# A nanobody against a Dysgonomonas PorT family protein

Our target was a PorT family protein from Dysgonomonas. The site combined strands and loops with a short helical stretch, presenting hydrophobic, polar and charged side chains.

Target sequence: MMKYRLWLCTIMYLCCTMVFFAQEKEPHWALQLKAGAGLSNVYVGSDENTTSDMKVGYQFGIYAEYVLPSDLFFQTGLIFESKGAKYKAENRNAEIIDYYMMDMSNGWIVGNQSVSVNAIYLQVPVYAGYKFDLNDNLSINIAAGPYLAYGVGGKATMDEVDAKENVVKTKKDVFGKDDWKRLDAGLTALLGAEYKKVSVNLGYDFGMVNIDRVYEVYNRNLFLNIGYRIF

Starting nanobody: QVQLVETGGGSVQAGDSLTLSCAASERNLRYFNIGWYRQVPGKEREPVAALNKDDGSTNYADSVEGRFTISRDNAKNTMYLRMSSLKPEDTAVYYCAALDPRPSFPAKLYWGQGTQVTVSS

Predicted structure:
């Protein structure tokens, strides 16, 4: 009987101390500025055997975060972000040269040597996640959630080959008539660390909306950003 | 993948007219620059006619200008080559082609399987 009372008191003391610490946390808002870079690419889901390379992109944004006493948090924001891909046209140049009469824009452009697509989005994420406090100044977190994005600008840069085998640089709008659709949406997963007011975040945007009018094309964006918590 | 199917080839006499058709399977040809090529056995494939997707402008090989006309019907997803005043030297296998020139995807080139045109003296 006495040994059970001692263990019960010890268990109750530990439970009370855990509850007491939990009650000292208050839900709060935080505001963060984040800036970073990424490696963007596309996935071609149709029967096309297309090889694309990652393109360096940039992002910056303002994030609002709501942290619960349980260390569950929600995050949303407005992100200015470049996405896209690069394409190699090694074998394509020889085939396109045979079709030089098909390119009627601005003369006898018979093919392209490379294409770099820089698509600029305004993106709104809605994340949920958990914060794991390692000490008073350091935490790590995981988060995931949907995003919605709207294409607002950007250029595709092409190294085109004319009939004399001269390389001509051309730029065209990514979201121009009959090109990429402006709407993108998908899921994001994130892993972050925060020391005092500075954070570092690694994330991946998995696009689930077809952004092309002819093929099945989906955004893929791996990014790393640094954040500063204003409050 | 875009598939192109030519029809309308055959044998005709010099001076006759013939119209080739090329239907696309699953894609809207309105997004593509389109054209016709021809090949005589033992020679390189040569361009015949092209049509730009944006302004509808056309271009022809010197040997066929004034005699051949490229066109398309976007509602039918089909391109055409109207050949008039045919000569024996127009005898070849004719191929339709479609090129996606849009800047947001790498240029993709699609070929038909070809249709024989034979012009007798």
């Amino acid at each position: 009987m006495m040994k059970y009372r001692l263990w019960l008191c010890t268990i109750m003391y530990l439970c009370c101390t855990m509850v007491f610490f939990a009650q000292e946390k208050e839900p709060h808002w935080a505001l963060q500025l984040k800036a970073g870079a990424g490696l963007s690419n596309v996935y071609v889901g149709s029967d096309e055997n297309t090889t694309s390379d990652m393109k360096v992109g940039y992002q910056f944004g303002i994030y609002a975060e709501y942290v619960l006493p349980s260390d569950l948090f929600f995050q949303t924001g407005l992100i200015f972000e470049s996405k896209g891909a690069k394409y190699k046209a090694e074998n394509r140049n020889a085939e396109i040269i045979d079709y030089y009469m098909m390119d009627m824009s601005n003369g006898w452009i018979v093919g392209n040597q490379s294409v770099s697509v820089n698509a600029i989005y305004l993106q709104v994420p809605v994340y949920a996640g958990y914060k794991f406090d390692l000490n008073d100044n350091l935490s790590i977190n995981i988060a995931a959630g949907p995003y919605l994005a709207y294409g607002v600008g950007g250029k595709a840069t092409m190294d085109e080959v004319d009939a004399k085998e001269n390389v001509v640089k051309t730029k065209k709008d990514v979201f121009g008539k009959d090109d990429w659709k402006r709407l993108d949406a998908g899921l994001t997963a994130l892993l972050g660390a925060e020391y005092k007011k500075v954070s570092v975040n690694l994330g991946y945007d998995f696009g689930m909306v077809n952004i092309d009018r002819v093929y099945e094309v989906y955004n893929r964006n791996l990014f790393l950003n640094i954040g500063y918590r204003i409050f | 993948q875009v598939q192109l199917v030519e029809t309308g080839g055959g044998s005709v006499q010099a001076g006759d007219s013939l119209t080739l058709s090329c239907a696309a399977s699953e894609r809207n040809l309105r997004y593509f620059n389109i054209g016709w090529y021809r090949q005589v056995p033992g020679k390189e494939r040569e361009p015949v006619a092209a049509l730009n997707k944006d302004d509808g402008s056309t271009n022809y090989a010197d040997s066929v200008e004034g005699r051949f006309t490229i066109s398309r019907d976007n509602a039918k997803n089909t391109m055409y080559l109207r050949m008039s005043s045919l000569k024996p030297e127009d005898t070849a296998v004719y191929y339709c082609a479609a090129l996606d020139p849009r800047p947001s995807f790498p240029a993709k080139l699609y070929w038909g399987q070809g249709t024989q045109v034979t012009v007798s003296s």

Residues are numbered sequentially along each chain, without an antibody numbering scheme. All structures and binding effects here were computed, and none has been tested experimentally. Each variant was built on the running best and compared with it.

## CDR1 and the middle of CDR3

We began with Y31H in CDR1, which the prediction suggested may render the binder less potent at binding the target. The tyrosine had rested against target D178, R213 and V214, whereas histidine reached only V214. The smaller ring probably covered too little of this patch, and the starting design remained the running best.

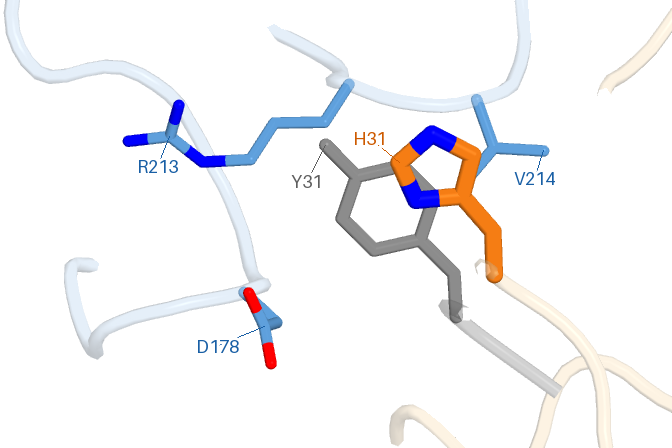
Y31H beside target D178, R213 and V214, with the old side chain gray, the new one orange and target residues blue. Each close-up shows one of several predicted models, with close polar atoms joined by dashes; the text counts only contacts that most of the models share.

Predicted affinity increased following I34V, D100S, P101V and S104L together. Serine 104 had engaged only target W180, while leucine nestled among target V42, A85, K86, V115, V117 and W180. Binder V101 found new contacts with target V110 and G111, S100 preserved the hydrogen bond to target Y215, and position 34 stayed marginal.

Burying more hydrophobic surface plausibly helped, but the pose also shifted, and no single edit could take the credit. All four were carried forward.

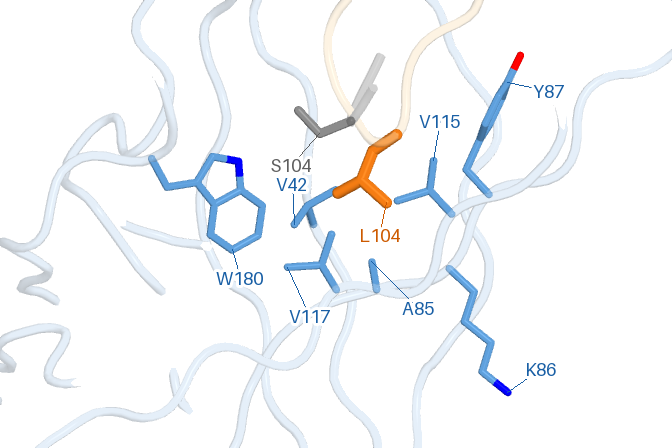
S104L among target V42, A85, K86, V115, V117 and W180, with the old binder laid onto the new pose.

Given L99W in CDR3, modelled binding dropped. Leucine had lain against target I96, Y100 and V110; tryptophan met target I97, M101 and W108 instead. Binder S100 also lost its hydrogen bond to target Y215, suggesting that the bulky ring disturbed the neighbouring loop. Leucine stayed.

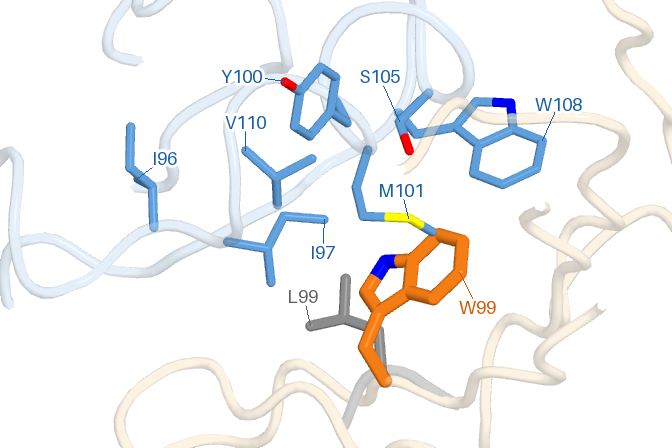
L99W with target I96, I97, Y100, M101, W108 and V110.

After L104F, predicted affinity was far lower. Phenylalanine still touched target V115, V117 and W180 but gave up V42, A85 and K86. Both side chains are hydrophobic, so shape was the likely issue: a flat, rigid ring may not settle where branched leucine did. We kept L104.

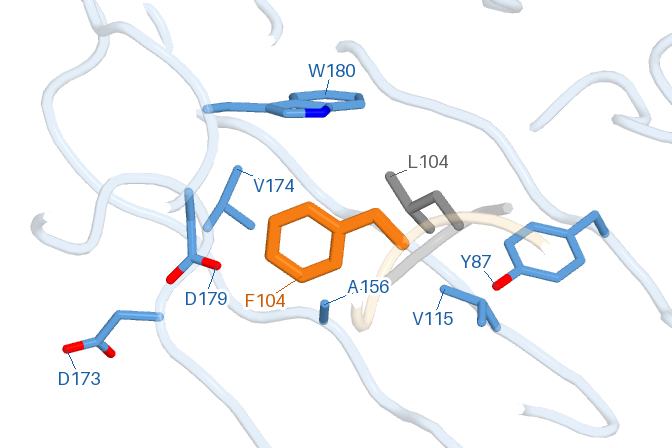
L104F near target Y87, V115 and W180, with the old binder laid onto the new pose.

Together, Y31T, N59V, S100I and F105Y may render the binder far less potent, according to the prediction. Threonine 31 had no lasting target contact, V59 lost the hydrogen bond to the backbone of target M104, and I100 lost the one to target Y215. Tyrosine 105 left target V44, T50, Y215 and V217 for Y87, W180 and D212. Its new hydrogen bonds apparently did not offset the losses, though the blame could not be divided. None of these edits was retained.

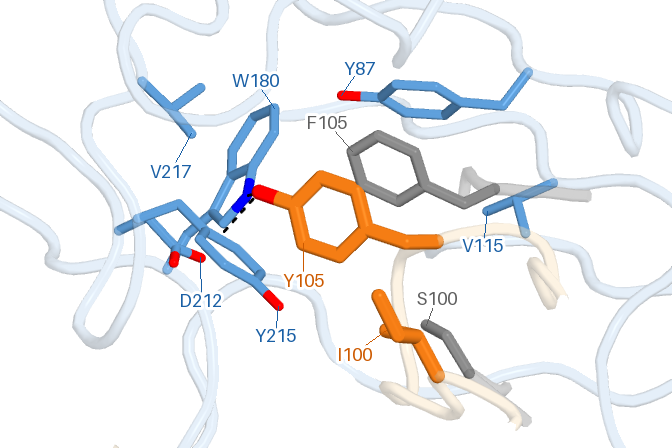
F105Y and S100I near target Y87, W180, D212 and Y215, with the old binder laid onto the new pose.

## Along the CDR3 loop

Expected affinity following A107P was roughly maintained. Alanine had only grazed target N93, I96, V110 and G111, and proline just brushed V110. With so little contact, this position perhaps had little to lose. The running best was unchanged.

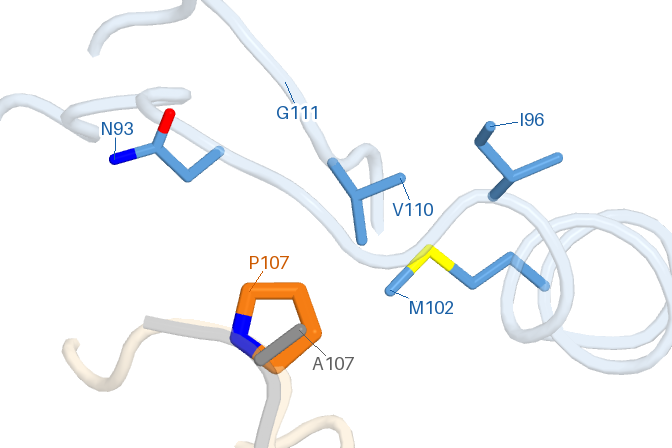
A107P near target N93, I96, V110 and G111.

Given R102K, computed binding dropped steeply, and the variant could not be placed reliably on the target. Arginine had formed a salt bridge with target D212, hydrogen-bonded to the backbone of target D178 and leaned against target V214 and Y215. Lysine keeps the charge but lacks the flat guanidinium group that can bond in several directions, so charge alone seemed insufficient. Arginine stayed.

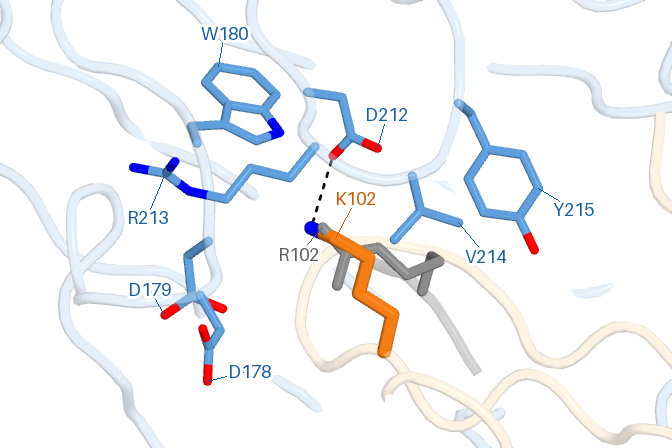
R102K with target D178, D212, V214 and Y215.

After N33S, L104T, F105L and A107P together, predicted affinity was far lower, again without a trustworthy pose. Binder N33 and A107 had been peripheral, whereas L104 had sat by target V115, V117 and W180, and F105 by target V44, T50, Y215 and V217. Shrinking both hydrophobic side chains was a plausible cause, though not an isolated one. The set was discarded.

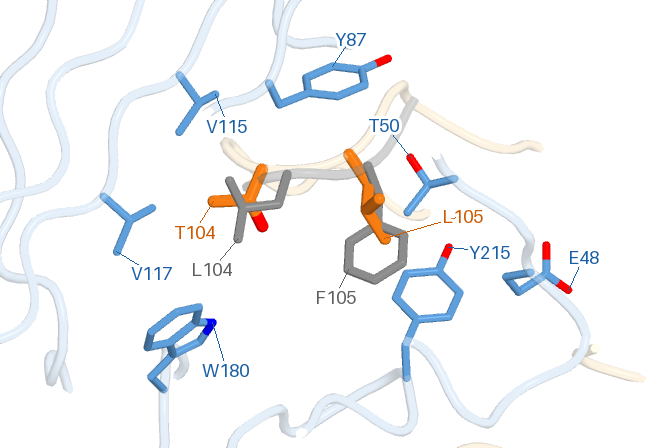
L104T and F105L near target T50, V115, V117, W180 and Y215, with the variant laid onto the earlier design's pose.

P106Q, by prediction, may leave the binder about equally potent. Proline had rested against target Y87. Glutamine hydrogen-bonded to that residue through its backbone, and also bonded to target N91. This looked like an even exchange, and proline remained.

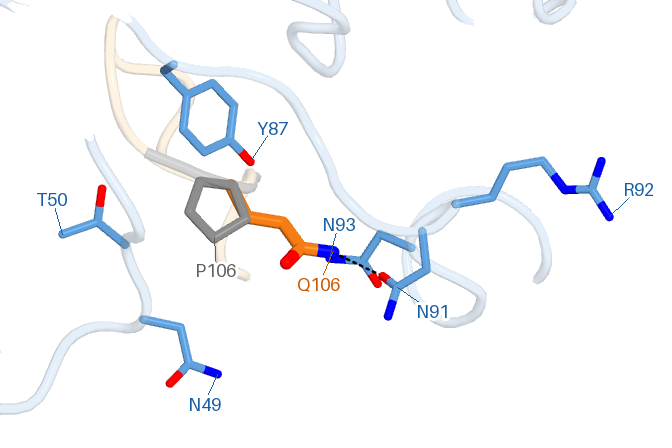
P106Q beside target Y87 and N91.

Predicted affinity following R102N decreased sharply. Asparagine kept the backbone hydrogen bond to target N112 and could still hydrogen-bond to target D212. But the salt bridge and the contacts with target D178, V214 and Y215 were gone, and binder L104 slipped away from target A85 and K86. Taken with the lysine result, this suggested a need for arginine's charge, reach and shape together, so R102 stayed.

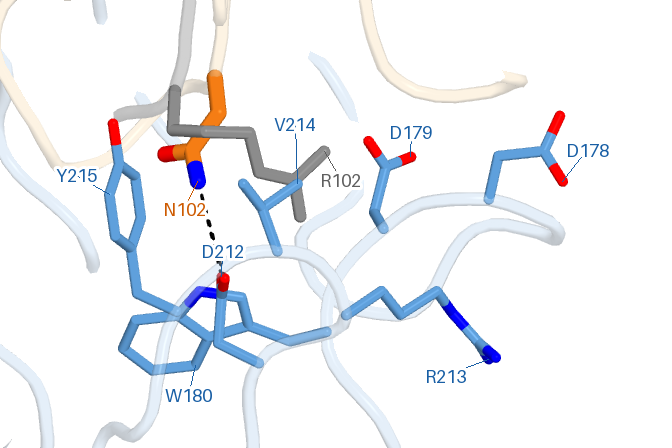
R102N with target D178, D212, V214 and Y215.

Given P106A, modelled binding stayed about level. As with glutamine, a backbone hydrogen bond to target Y87 replaced the ring's contact. Proline has no backbone NH to donate, so freeing that group may have compensated for losing the ring. The edit was not adopted.

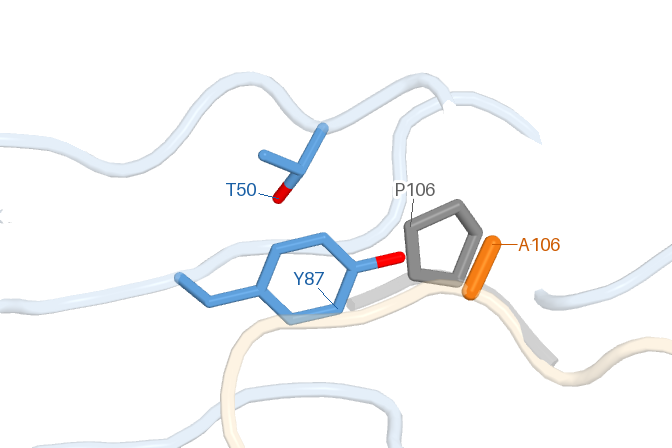
P106A beside target T50 and Y87.

After L99V, expected affinity was far lower, and no dependable pose emerged. Shorter and branched nearer the backbone, valine might not reach target I96, Y100 and V110 as leucine had. Since tryptophan had also fared worse, the position seemed to need a particular fit. We kept leucine.

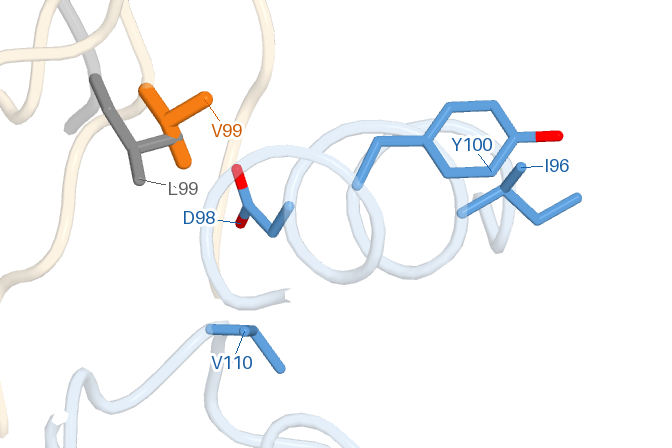
L99V near target I96, Y100 and V110.

## CDR2 and its neighbouring loops

The combination of Y31P, L51T, R102P and L104F was predicted to render the binder far less potent. Proline 31 only skimmed target R213 and V214, and T51 lost a faint contact with target W108. Proline 102 stayed against target V214 and Y215 but had none of arginine's polar bonds. In a shifted pose, F104 traded target V42, A85 and K86 for A156, V174 and D179. L104F had already been costly alone, but each edit's share here was unknown, and all were dropped.

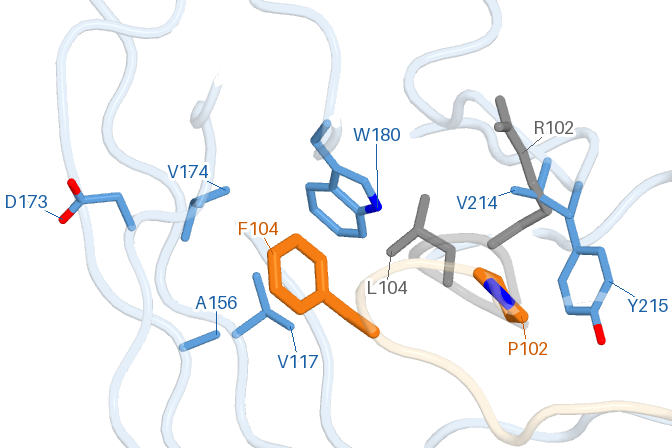
L104F and R102P near target V117, A156, V174, W180, V214 and Y215, with the old binder laid onto the new pose.

Computed affinity following N52D in CDR2 decreased greatly. Both side chains lay against target W108, so the local contact did not explain the result. A negative charge may be unwelcome beside that aromatic ring. The visible losses were in CDR3, where V101, R102 and L104 parted from target G111, N112 and V115, respectively. Asparagine stayed.

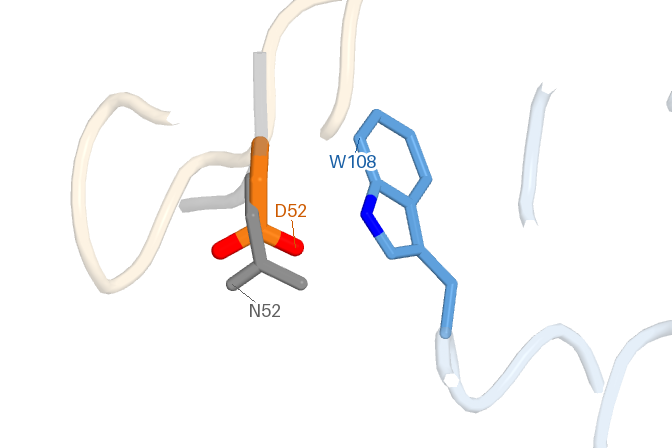
N52D beside target W108.

## The CDR3 tip and the edge of CDR1

Given P106L, predicted binding dropped heavily, and the complex could not be modelled with confidence. Alanine and glutamine had both been tolerated, so losing proline was unlikely to be the cause. Leucine's branched bulk might have crowded the space by target Y87, though there were no reliable contacts to confirm it. Proline remained.

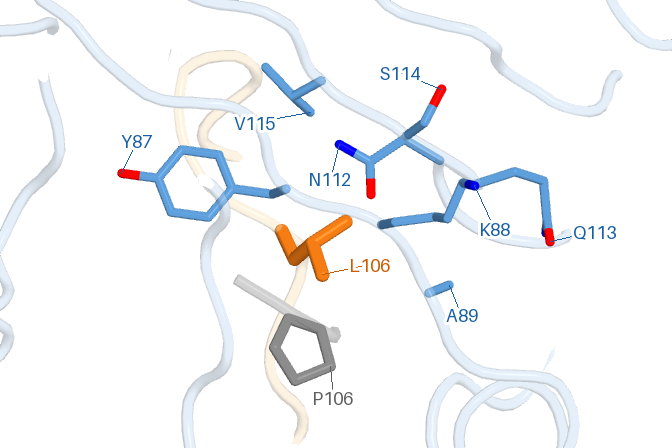
P106L near target Y87, A89, N112 and V115.

After P103M, expected affinity was higher. Proline had touched target M158, whereas methionine reached target V117, K172 and W180. Its long, flexible side chain probably extended the hydrophobic cluster around binder L104, outweighing a lost contact between binder L109 and target Y99. This variant became the running best.

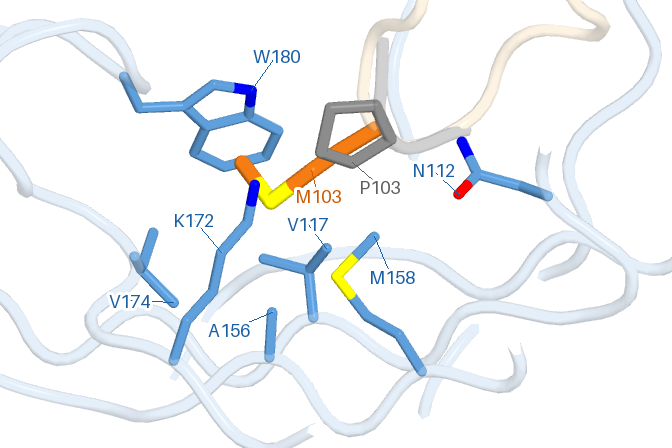
P103M with target V117, M158, K172 and W180.

R27S in CDR1, added to that design, may render the binder more potent, the prediction indicated. Arginine had leaned on target V214 and hydrogen-bonded to its backbone; serine only brushed target R213 and V214. Meanwhile, binder Y110 gained a hydrogen bond to target Y215. Removing a bulky positive side chain near target R213 may have helped, but the contacts did not fully explain the gain. The edit was kept.

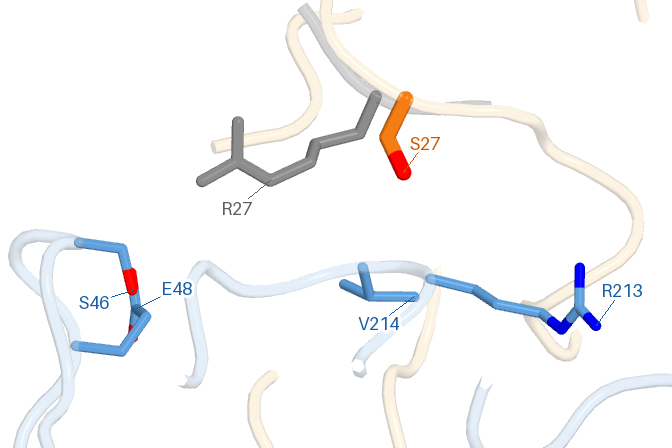
R27S near target E48, R213 and V214.

## The interface as a whole

The best design overall carried R27S, I34V, D100S, P101V, P103M and S104L. Its interface was modelled with confidence, and its predicted binding was far better than that of the starting nanobody.

Final nanobody: QVQLVETGGGSVQAGDSLTLSCAASESNLRYFNVGWYRQVPGKEREPVAALNKDDGSTNYADSVEGRFTISRDNAKNTMYLRMSSLKPEDTAVYYCAALSVRMLFPAKLYWGQGTQVTVSS

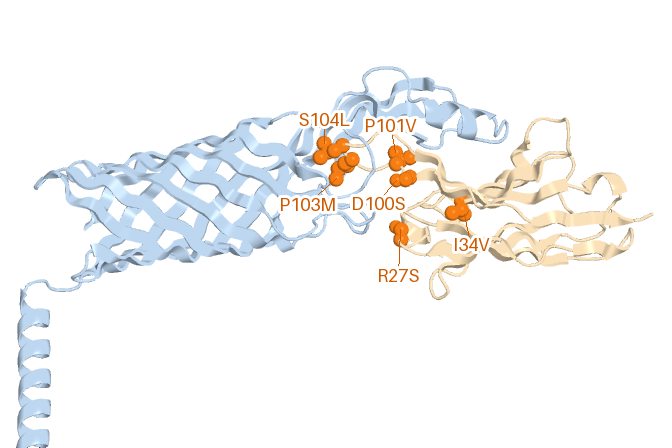
The final complex, with the target pale blue, the binder pale orange and the side chains that differ from the start as orange spheres.

So what did this target want? The predictions favored an interface centred on CDR3, with methionine at binder position 103 and leucine at 104 against the hydrophobic patch around target V117 and W180. They favored arginine at 102, bridging to target D212, and leucine at 99, beside target V110. Binder S100, V101 and F105 supplied a hydrogen bond and further hydrophobic contact, although these positions were never varied alone.

Outside CDR3, the predictions favored tyrosine at 31 across target D178, R213 and V214, neutral asparagine at 52 against target W108, and small serine at 27. Position 106 accepted proline, alanine or glutamine, and 107 accepted alanine or proline.

They argued against histidine at 31, aspartate at 52, valine or tryptophan at 99, lysine or asparagine at 102, phenylalanine at 104 and leucine at 106. Several of those look like conservative substitutions, but on this modelled surface, similar chemistry was often not enough without the matching shape.